User: The target is a putative ovule protein from Solanum.

Target sequence: MRVILALTVATLRKVSHLQPASGWNSRHLTYMIKLKCHECCWTSAPVHIRVSLTIRQGNNHFNAIVSCDCCGNIGTVRILQTMGTSIVREQVSMPVMLLEVMGVALNYNYLNFEFNWTVRAWFDERWNRIASFALRTGSYVVRMNEP

Starting minibinder sequence: SDFDDFDDDDGDQVPFKTYFILRNKDTGKFTVYNDNGEEEVEADSIDDLKDAIKKVLGEDVELPEDEIAMVLKQMTSEDLREFLKARR

A model of the two together, with the target as the first chain:
């Protein structure tokens, strides 16, 4: 059993305060991870996890249970804590979540965000502030100049 | 790049670089995985961990020490062990 901290670093161009549109505290935020079997070379397809979606196994609750297609080994993932905050500056690590894994490891530093984003502000070519709007699911490439 | 033509990555995407820190409970050491998942950088302290993260992600990456130190303390605390026991 291993405890893992997931972190992310964003490149921000012309925006500030990047965060999920529903807020980081939403229990319905969906994250994607990739796993590899602890016993063999098998790797999973992307696995979706959410705080609000659990699978009960006896007295335990897990956010994902996977079975290795190669050797049948069972892996589990539990979200122990989420801790994301608004991303204000680029190139600063932001802790996202603390994970507990058993039977599997995380693969290739993979963590995707399956939700819409919003920003407080963004800037035009002349660095004037303009109104915020919701970003679509996926990534939005933004870079800010230093003040 | 020549490797991902089916994703829409023209200009308005936020490029995220994610990484994982794990703690070896037996040795007390921290490990940072590289982008390929093939090389691990071990660290004995928070200062060594900052160096390890810069090695994996680049020198421009900043680690907010106060927030990370609090989270790393949770990864090592007896309270985490008691939490895991209570969830069984």
């Amino acid at each position: 059993m291993r405890v893992i901290l997931a972190l992310t670093v964003a490149t921000l161009r012309k925006v500030s305060h990047l965060q999920p549109a529903s807020g980081w505290n939403s229990r319905h935020l969906t994250y994607m991870i990739k796993l590899k079997c602890h016993e063999c070379c098998w790797t999973s397809a992307p696995v979706h996890i959410r705080v609000s979606l659990t699978i009960r196994q006896g007295n335990n609750h897990f956010n994902a249970i996977v079975s290795c297609d190669c050797c049948g080994n069972i892996g589990t993932v539990r979200i122990l804590q989420t801790m994301g905050t608004s991303i204000v500056r680029e190139q600063v690590s932001m802790p996202v979540m603390l994970l507990e894994v058993m039977g599997v490891a995380l693969n290739y530093n993979y963590l995707n965000f399956e939700f819409n984003w919003t920003v407080r502000a963004w800037f035009d070519e002349r660095w004037n502030r303009i109104a915020s709007f919701a970003l679509r699911t996926g990534s939005y490439v933004v870079r800010m100049n230093e003040p | 790049s020549d490797f991902d033509d089916f994703d829409d990555d023209d200009g308005d995407q936020v490029p995220f670089k994610t990484y994982f820190i794990l703690r070896n409970k037996d040795t007390g050491k921290f490990t940072v995985y590289n982008d390929n998942g093939e090389e691990e950088v071990e660290a004995d302290s928070i200062d060594d961990l900052k160096d390890a993260i810069k090695k994996v992600l680049g020198e421009d990456v900043e680690l907010p020490e106060d927030e990370i130190a609090m989270v790393l303390k949770q990864m090592t605390s007896e309270d985490l062990r008691e939490f895991l026991k209570a969830r069984r």

All structures and binding effects discussed here are computed with a model, not measured.

What does the binder substitution Ile21→Arg do?

Reply: It is predicted to weaken binding greatly. In the binder's first strand, Ile21 pairs its backbone with target Leu5 and rests against Leu5 and Leu7. With arginine, the model finds no reliable binding arrangement, plausibly because a charge suits these leucines poorly. The starting design remains the parent sequence.

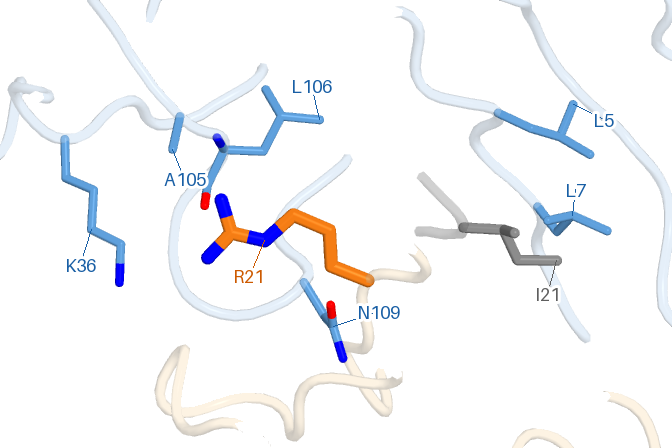
Ile21→Arg overlaid on the parent's pose, with the old side chain gray, the new one orange and target residues, including Leu5 and Leu7, blue. Each close-up shows one of several predicted models, with close polar atoms joined by dashes; the text goes by what most predictions agree on, which may be fewer bonds.

User: What about Phe20→His with Leu84→Tyr?

Reply: Predicted binding is essentially unchanged, so neither is kept. Histidine retains Phe20's contacts with target Ile4, Leu106 and Tyr110 but loses Ala6, Asn109 and Leu111. In the binder's fourth helix, Tyr84 still touches target Leu80 and adds a hydrogen bond to Gln81. The binder also shifts, and gains may offset losses.

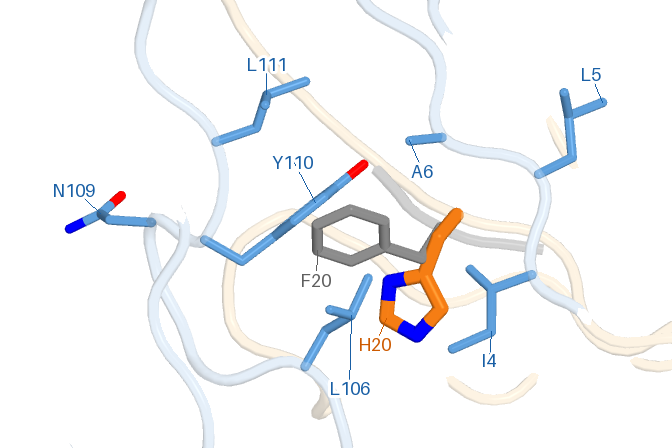
Phe20→His beside target Ile4, Leu106 and Tyr110.

User: And Phe20→Ile alone?

Reply: The calculation strongly disfavors it, and it is dropped. Phenylalanine's broad contact with the target gives way to a complex that cannot be placed confidently. Since the histidine variant is tolerated, this site may prefer a flat ring to a branched side chain.

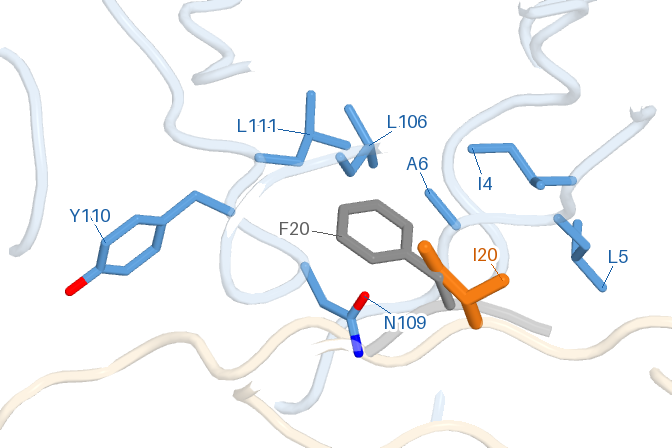
Phe20→Ile near target Ile4, Ala6 and Tyr110.

User: How does Lys17→Glu fare?

Reply: This variant is a much poorer predicted binder, so lysine stays. Binder Lys17 shares a backbone hydrogen bond with target Val9, whereas the variant has no dependable pose. Glutamate could make the same bond, so that contact does not explain the result; the charge reversal may be responsible.

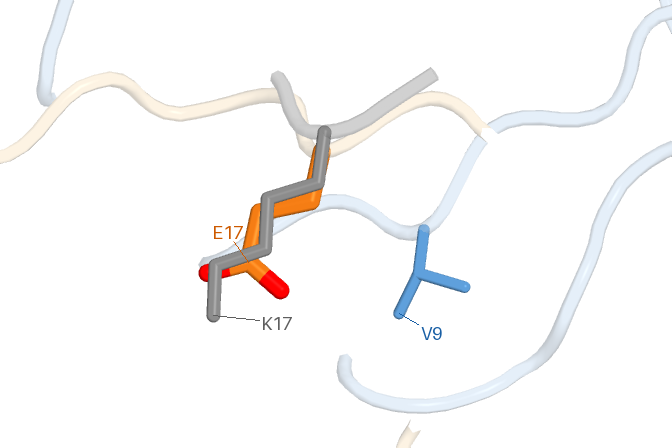
Lys17→Glu beside target Val9.

User: What happens with Pro15→Leu?

Reply: It is predicted to improve binding greatly, and this variant becomes the parent sequence. Leucine keeps the backbone bond to target Thr11, though not proline's packing against it. Binder Gln13 gains a backbone bond to target Arg13, and binder Val14 meets target Leu12, while some contacts with target Asn109 and Pro95 disappear. Proline lacks an amide hydrogen and constrains the backbone, so removing it probably lets the strand pairing extend.

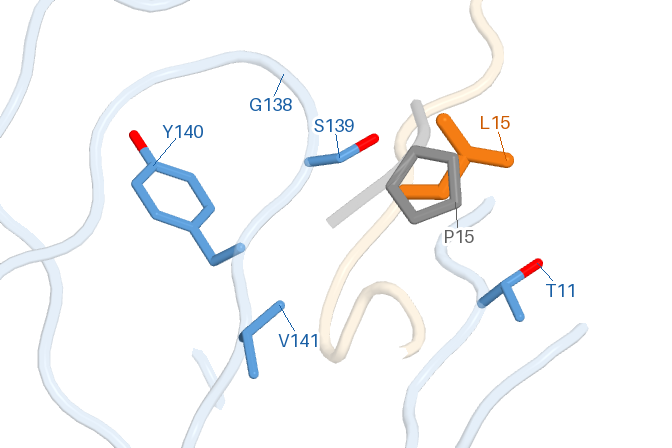
Pro15→Leu near target Thr11, Ser139 and Tyr140.

User: What about Tyr19→His with Leu63→Ala?

Reply: The pair is predicted to impair binding and is discarded. Histidine preserves tyrosine's contacts with target Leu7 and a hydrogen bond to Ser93, but no longer packs against that serine. In a binder loop, Ala63 loses leucine's marginal contact with the same residue. Smaller side chains may leave this patch loosely filled, though neither substitution is isolated.

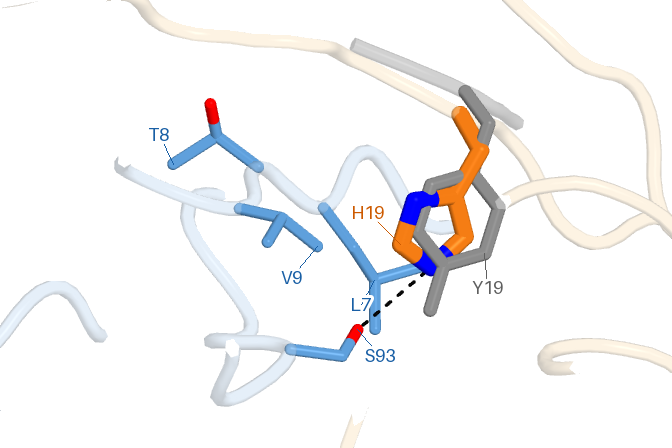
Tyr19→His beside target Leu7 and Ser93.

User: And Phe16→Leu with Asp60→Ala?

Reply: Together they are predicted to strengthen binding, and both join the parent sequence. Leucine keeps phenylalanine's hydrophobic contacts with target Ala10, Phe113 and Trp117, giving up Thr8, Leu18 and Ile87. Binder loop position 60 only grazes target Gln91 either way. Elsewhere, binder Glu62 gains a hydrogen bond to target Ser93, and binder Ile68 regains target Pro95. The overall fit may improve, but neither substitution can be credited alone.

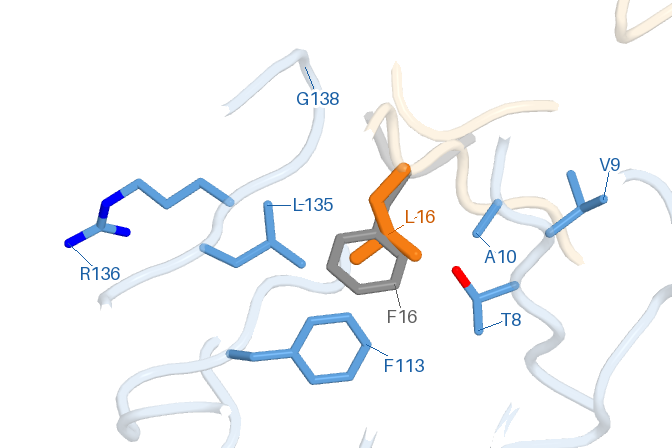
Phe16→Leu near target Thr8, Ala10 and Phe113.

User: What do Asp12→Glu and Met75→Val do?

Reply: They give a poorer predicted binder and are not retained. In the binder's third helix, Met75 spans target Val3, Ile4 and Leu5, while the shorter valine reaches only Val3. Binder loop residue 12, previously peripheral, now meets target Tyr140, but the two contacts just gained vanish. Lost hydrophobic coverage is a plausible cause.

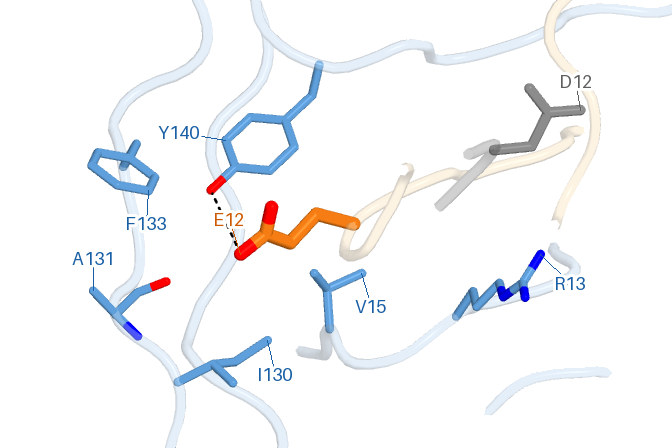
Asp12→Glu near target Arg13 and Tyr140, with the old binder overlaid on the new pose.

User: How about Asp35→Asn with Glu59→Ser?

Reply: The calculation shows no clear preference, so the parent sequence stands. Binder loop residue 35 goes from faint contact to lying against target Tyr110 and hydrogen bonding with Asn145 and the Leu111 backbone. Binder position 59 still only brushes target Gln91. The added bonds may merely repay the cost of taking polar groups out of water.

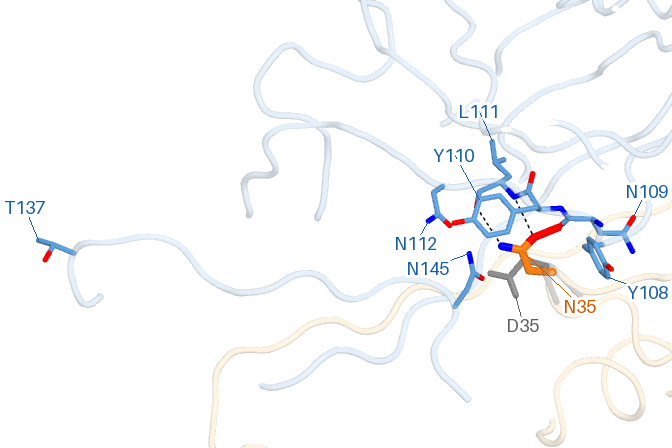
Asp35→Asn among target Tyr110, Leu111 and Asn145.

User: What about Leu15→Tyr with Arg88→Thr?

Reply: Predicted binding stays level, and neither is adopted. Tyrosine keeps the backbone bond to target Thr11 and adds contact with Gly138 and Ser139. The binder's terminal residue hardly reaches target Gln81 in either form. This fits the idea that position 15 matters mainly through its backbone.

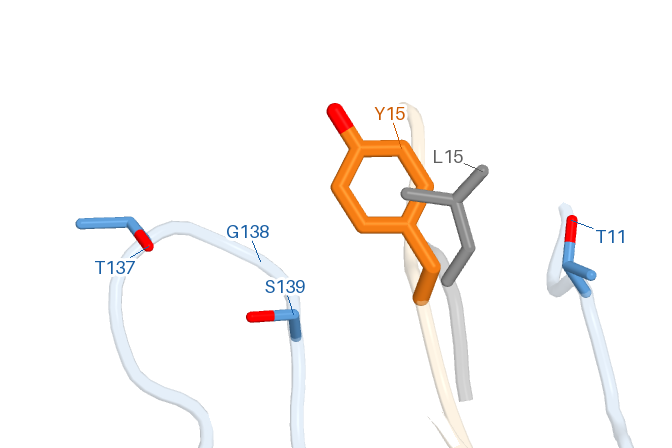
Leu15→Tyr beside target Thr11, Gly138 and Ser139.

User: And Tyr19→Phe with Lys25→Leu?

Reply: This pair is predicted to impair binding severely and is set aside. Phenylalanine maintains the packing against target Leu7 and Ser93 but lacks the hydroxyl that bonds to Ser93. Binder loop residue 25 loses a slight contact with target Met1, and binder Arg87 approaches the like-charged target Arg78. The missing hydrogen bond may contribute, although the two substitutions cannot be separated.

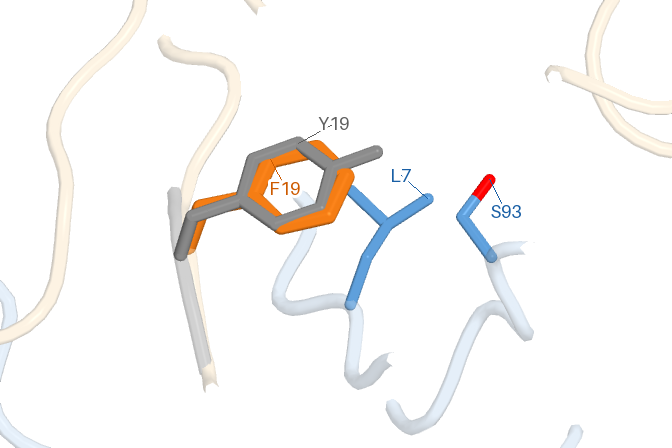
Tyr19→Phe beside target Leu7 and Ser93.

User: What follows from Leu15→Phe with Arg87→Tyr?

Reply: The variant is a comparable predicted binder and is not carried forward. Phenylalanine preserves the backbone bond to target Thr11 and adds packing against Arg13. In the binder's fourth helix, residue 87 loses only glancing contacts with target Gln81 and Met83. Again, a ring at position 15 brings no evident benefit.

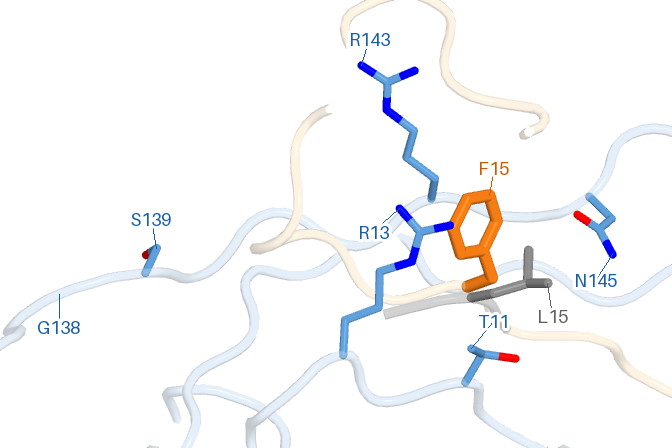
Leu15→Phe near target Thr11 and Arg13.

User: How do Leu16→Tyr and Glu40→Asn fare?

Reply: They make little difference to predicted binding, leaving the parent sequence in place. Like leucine, tyrosine contacts target Ala10 and Trp117, but it trades Phe113 for Tyr140. In the binder's third strand, residue 40 loses a marginal contact with target Asn107. Swapping one aromatic neighbor for another may be an even exchange.

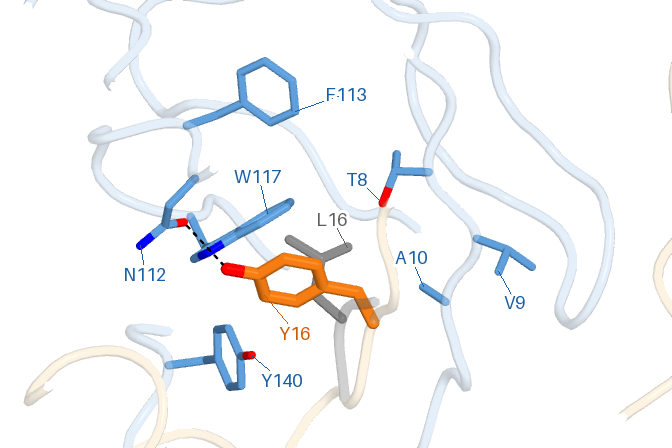
Leu16→Tyr among target Ala10, Phe113, Trp117 and Tyr140.

User: What does Gln13→Gly do?

Reply: It is neutral in the calculation, so glutamine stays. Both residues pair with target Arg13 through the backbone, which suggests that the side chain contributes little.

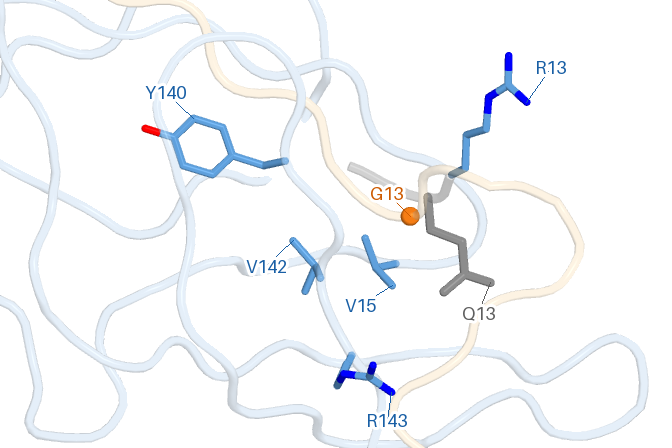
Gln13→Gly near target Arg13 and Val15.

User: And Val14→Trp with Met75→Pro?

Reply: The calculation disfavors this variant, and it is dropped. Tryptophan keeps valine's contact with target Leu12 and exchanges Val142 for Val15 and Tyr140. Proline loses methionine's hold on target Val3, Ile4 and Leu5, and may distort the binder's helix. Both variants lacking Met75 fare worse, which suggests that it matters, although each carries another substitution.

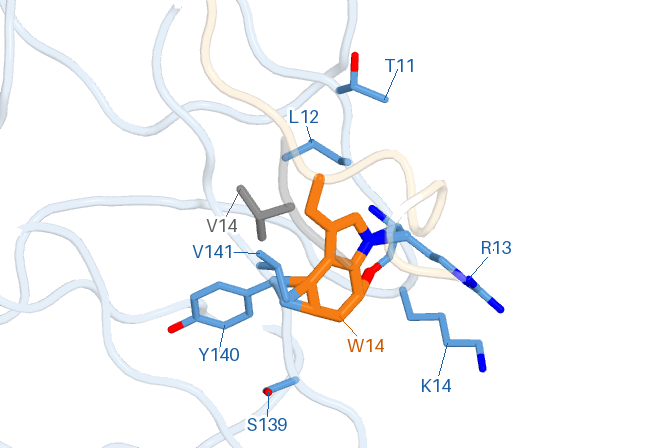
Val14→Trp beside target Leu12 and Tyr140.

User: What about Thr18→Tyr with Leu63→Trp?

Reply: Binding is predicted to weaken, so neither is kept. Where threonine touches only target Leu111, tyrosine hydrogen bonds to the backbone of Asn109, Tyr110 and Leu111. Tryptophan turns faint contacts into packing against target Leu7 and a bond to Ser93. However, the binder shifts: its Tyr19 loses the bond to target Ser93, its Glu62 the pairing with target Gln91, and its Val61 the contact with target Val9. The added bulk may displace interactions worth more than those it creates.

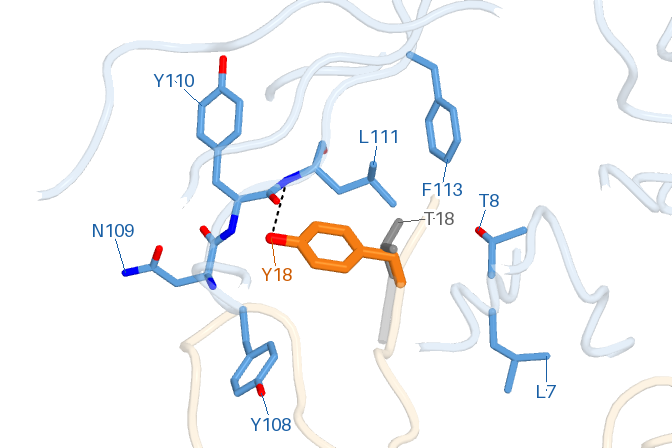
Thr18→Tyr beside target Asn109, Tyr110 and Leu111.

User: Which design is best overall?

Reply: The variant carrying Pro15→Leu, Phe16→Leu and Asp60→Ala. It is a far better predicted binder than the starting design, with a confidently modelled interface.

Its sequence is: SDFDDFDDDDGDQVLLKTYFILRNKDTGKFTVYNDNGEEEVEADSIDDLKDAIKKVLGEAVELPEDEIAMVLKQMTSEDLREFLKARR

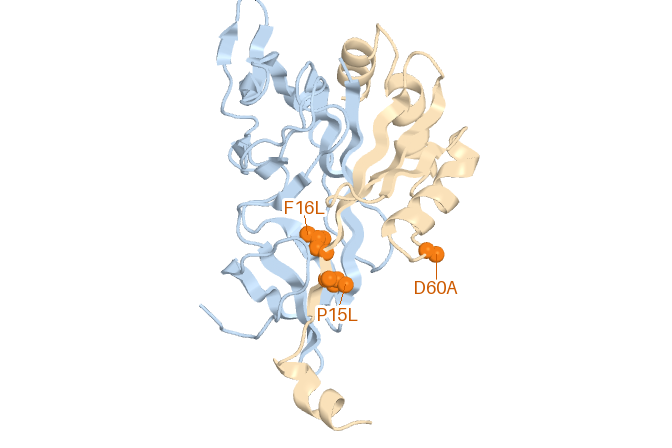
The final complex, with the target pale blue, the binder pale orange and the side chains that differ from the start as orange spheres.

User: What does this target want from a binder?

Reply: The predictions favor a binder strand, spanning positions 13 to 21, whose backbone pairs with target Arg13, Thr11, Val9, Leu7 and Leu5. Along it, position 13 accepts glycine, position 15 accepts leucine or an aromatic residue, and position 16 suits leucine or tyrosine against target Ala10 and Trp117. Other binder positions appear more demanding: lysine at 17, a ring at 20, a hydrophobic side chain at 21 and probably tyrosine at 19, which both packs against and hydrogen bonds to target Ser93.

Beyond the strand, the favored design pairs binder Glu62 with the backbone of target Gln91 and Ser93, and lays the long, nonpolar binder Met75 across target Val3, Ile4 and Leu5.

In the binder, the predictions argue against proline at 15, glutamate at 17, isoleucine at 20 and arginine at 21. Less certainly, because the substitutions come in pairs, they discourage shortening Met75 or enlarging positions 18 and 63 together. Extra peripheral contacts are no guarantee of better predicted binding.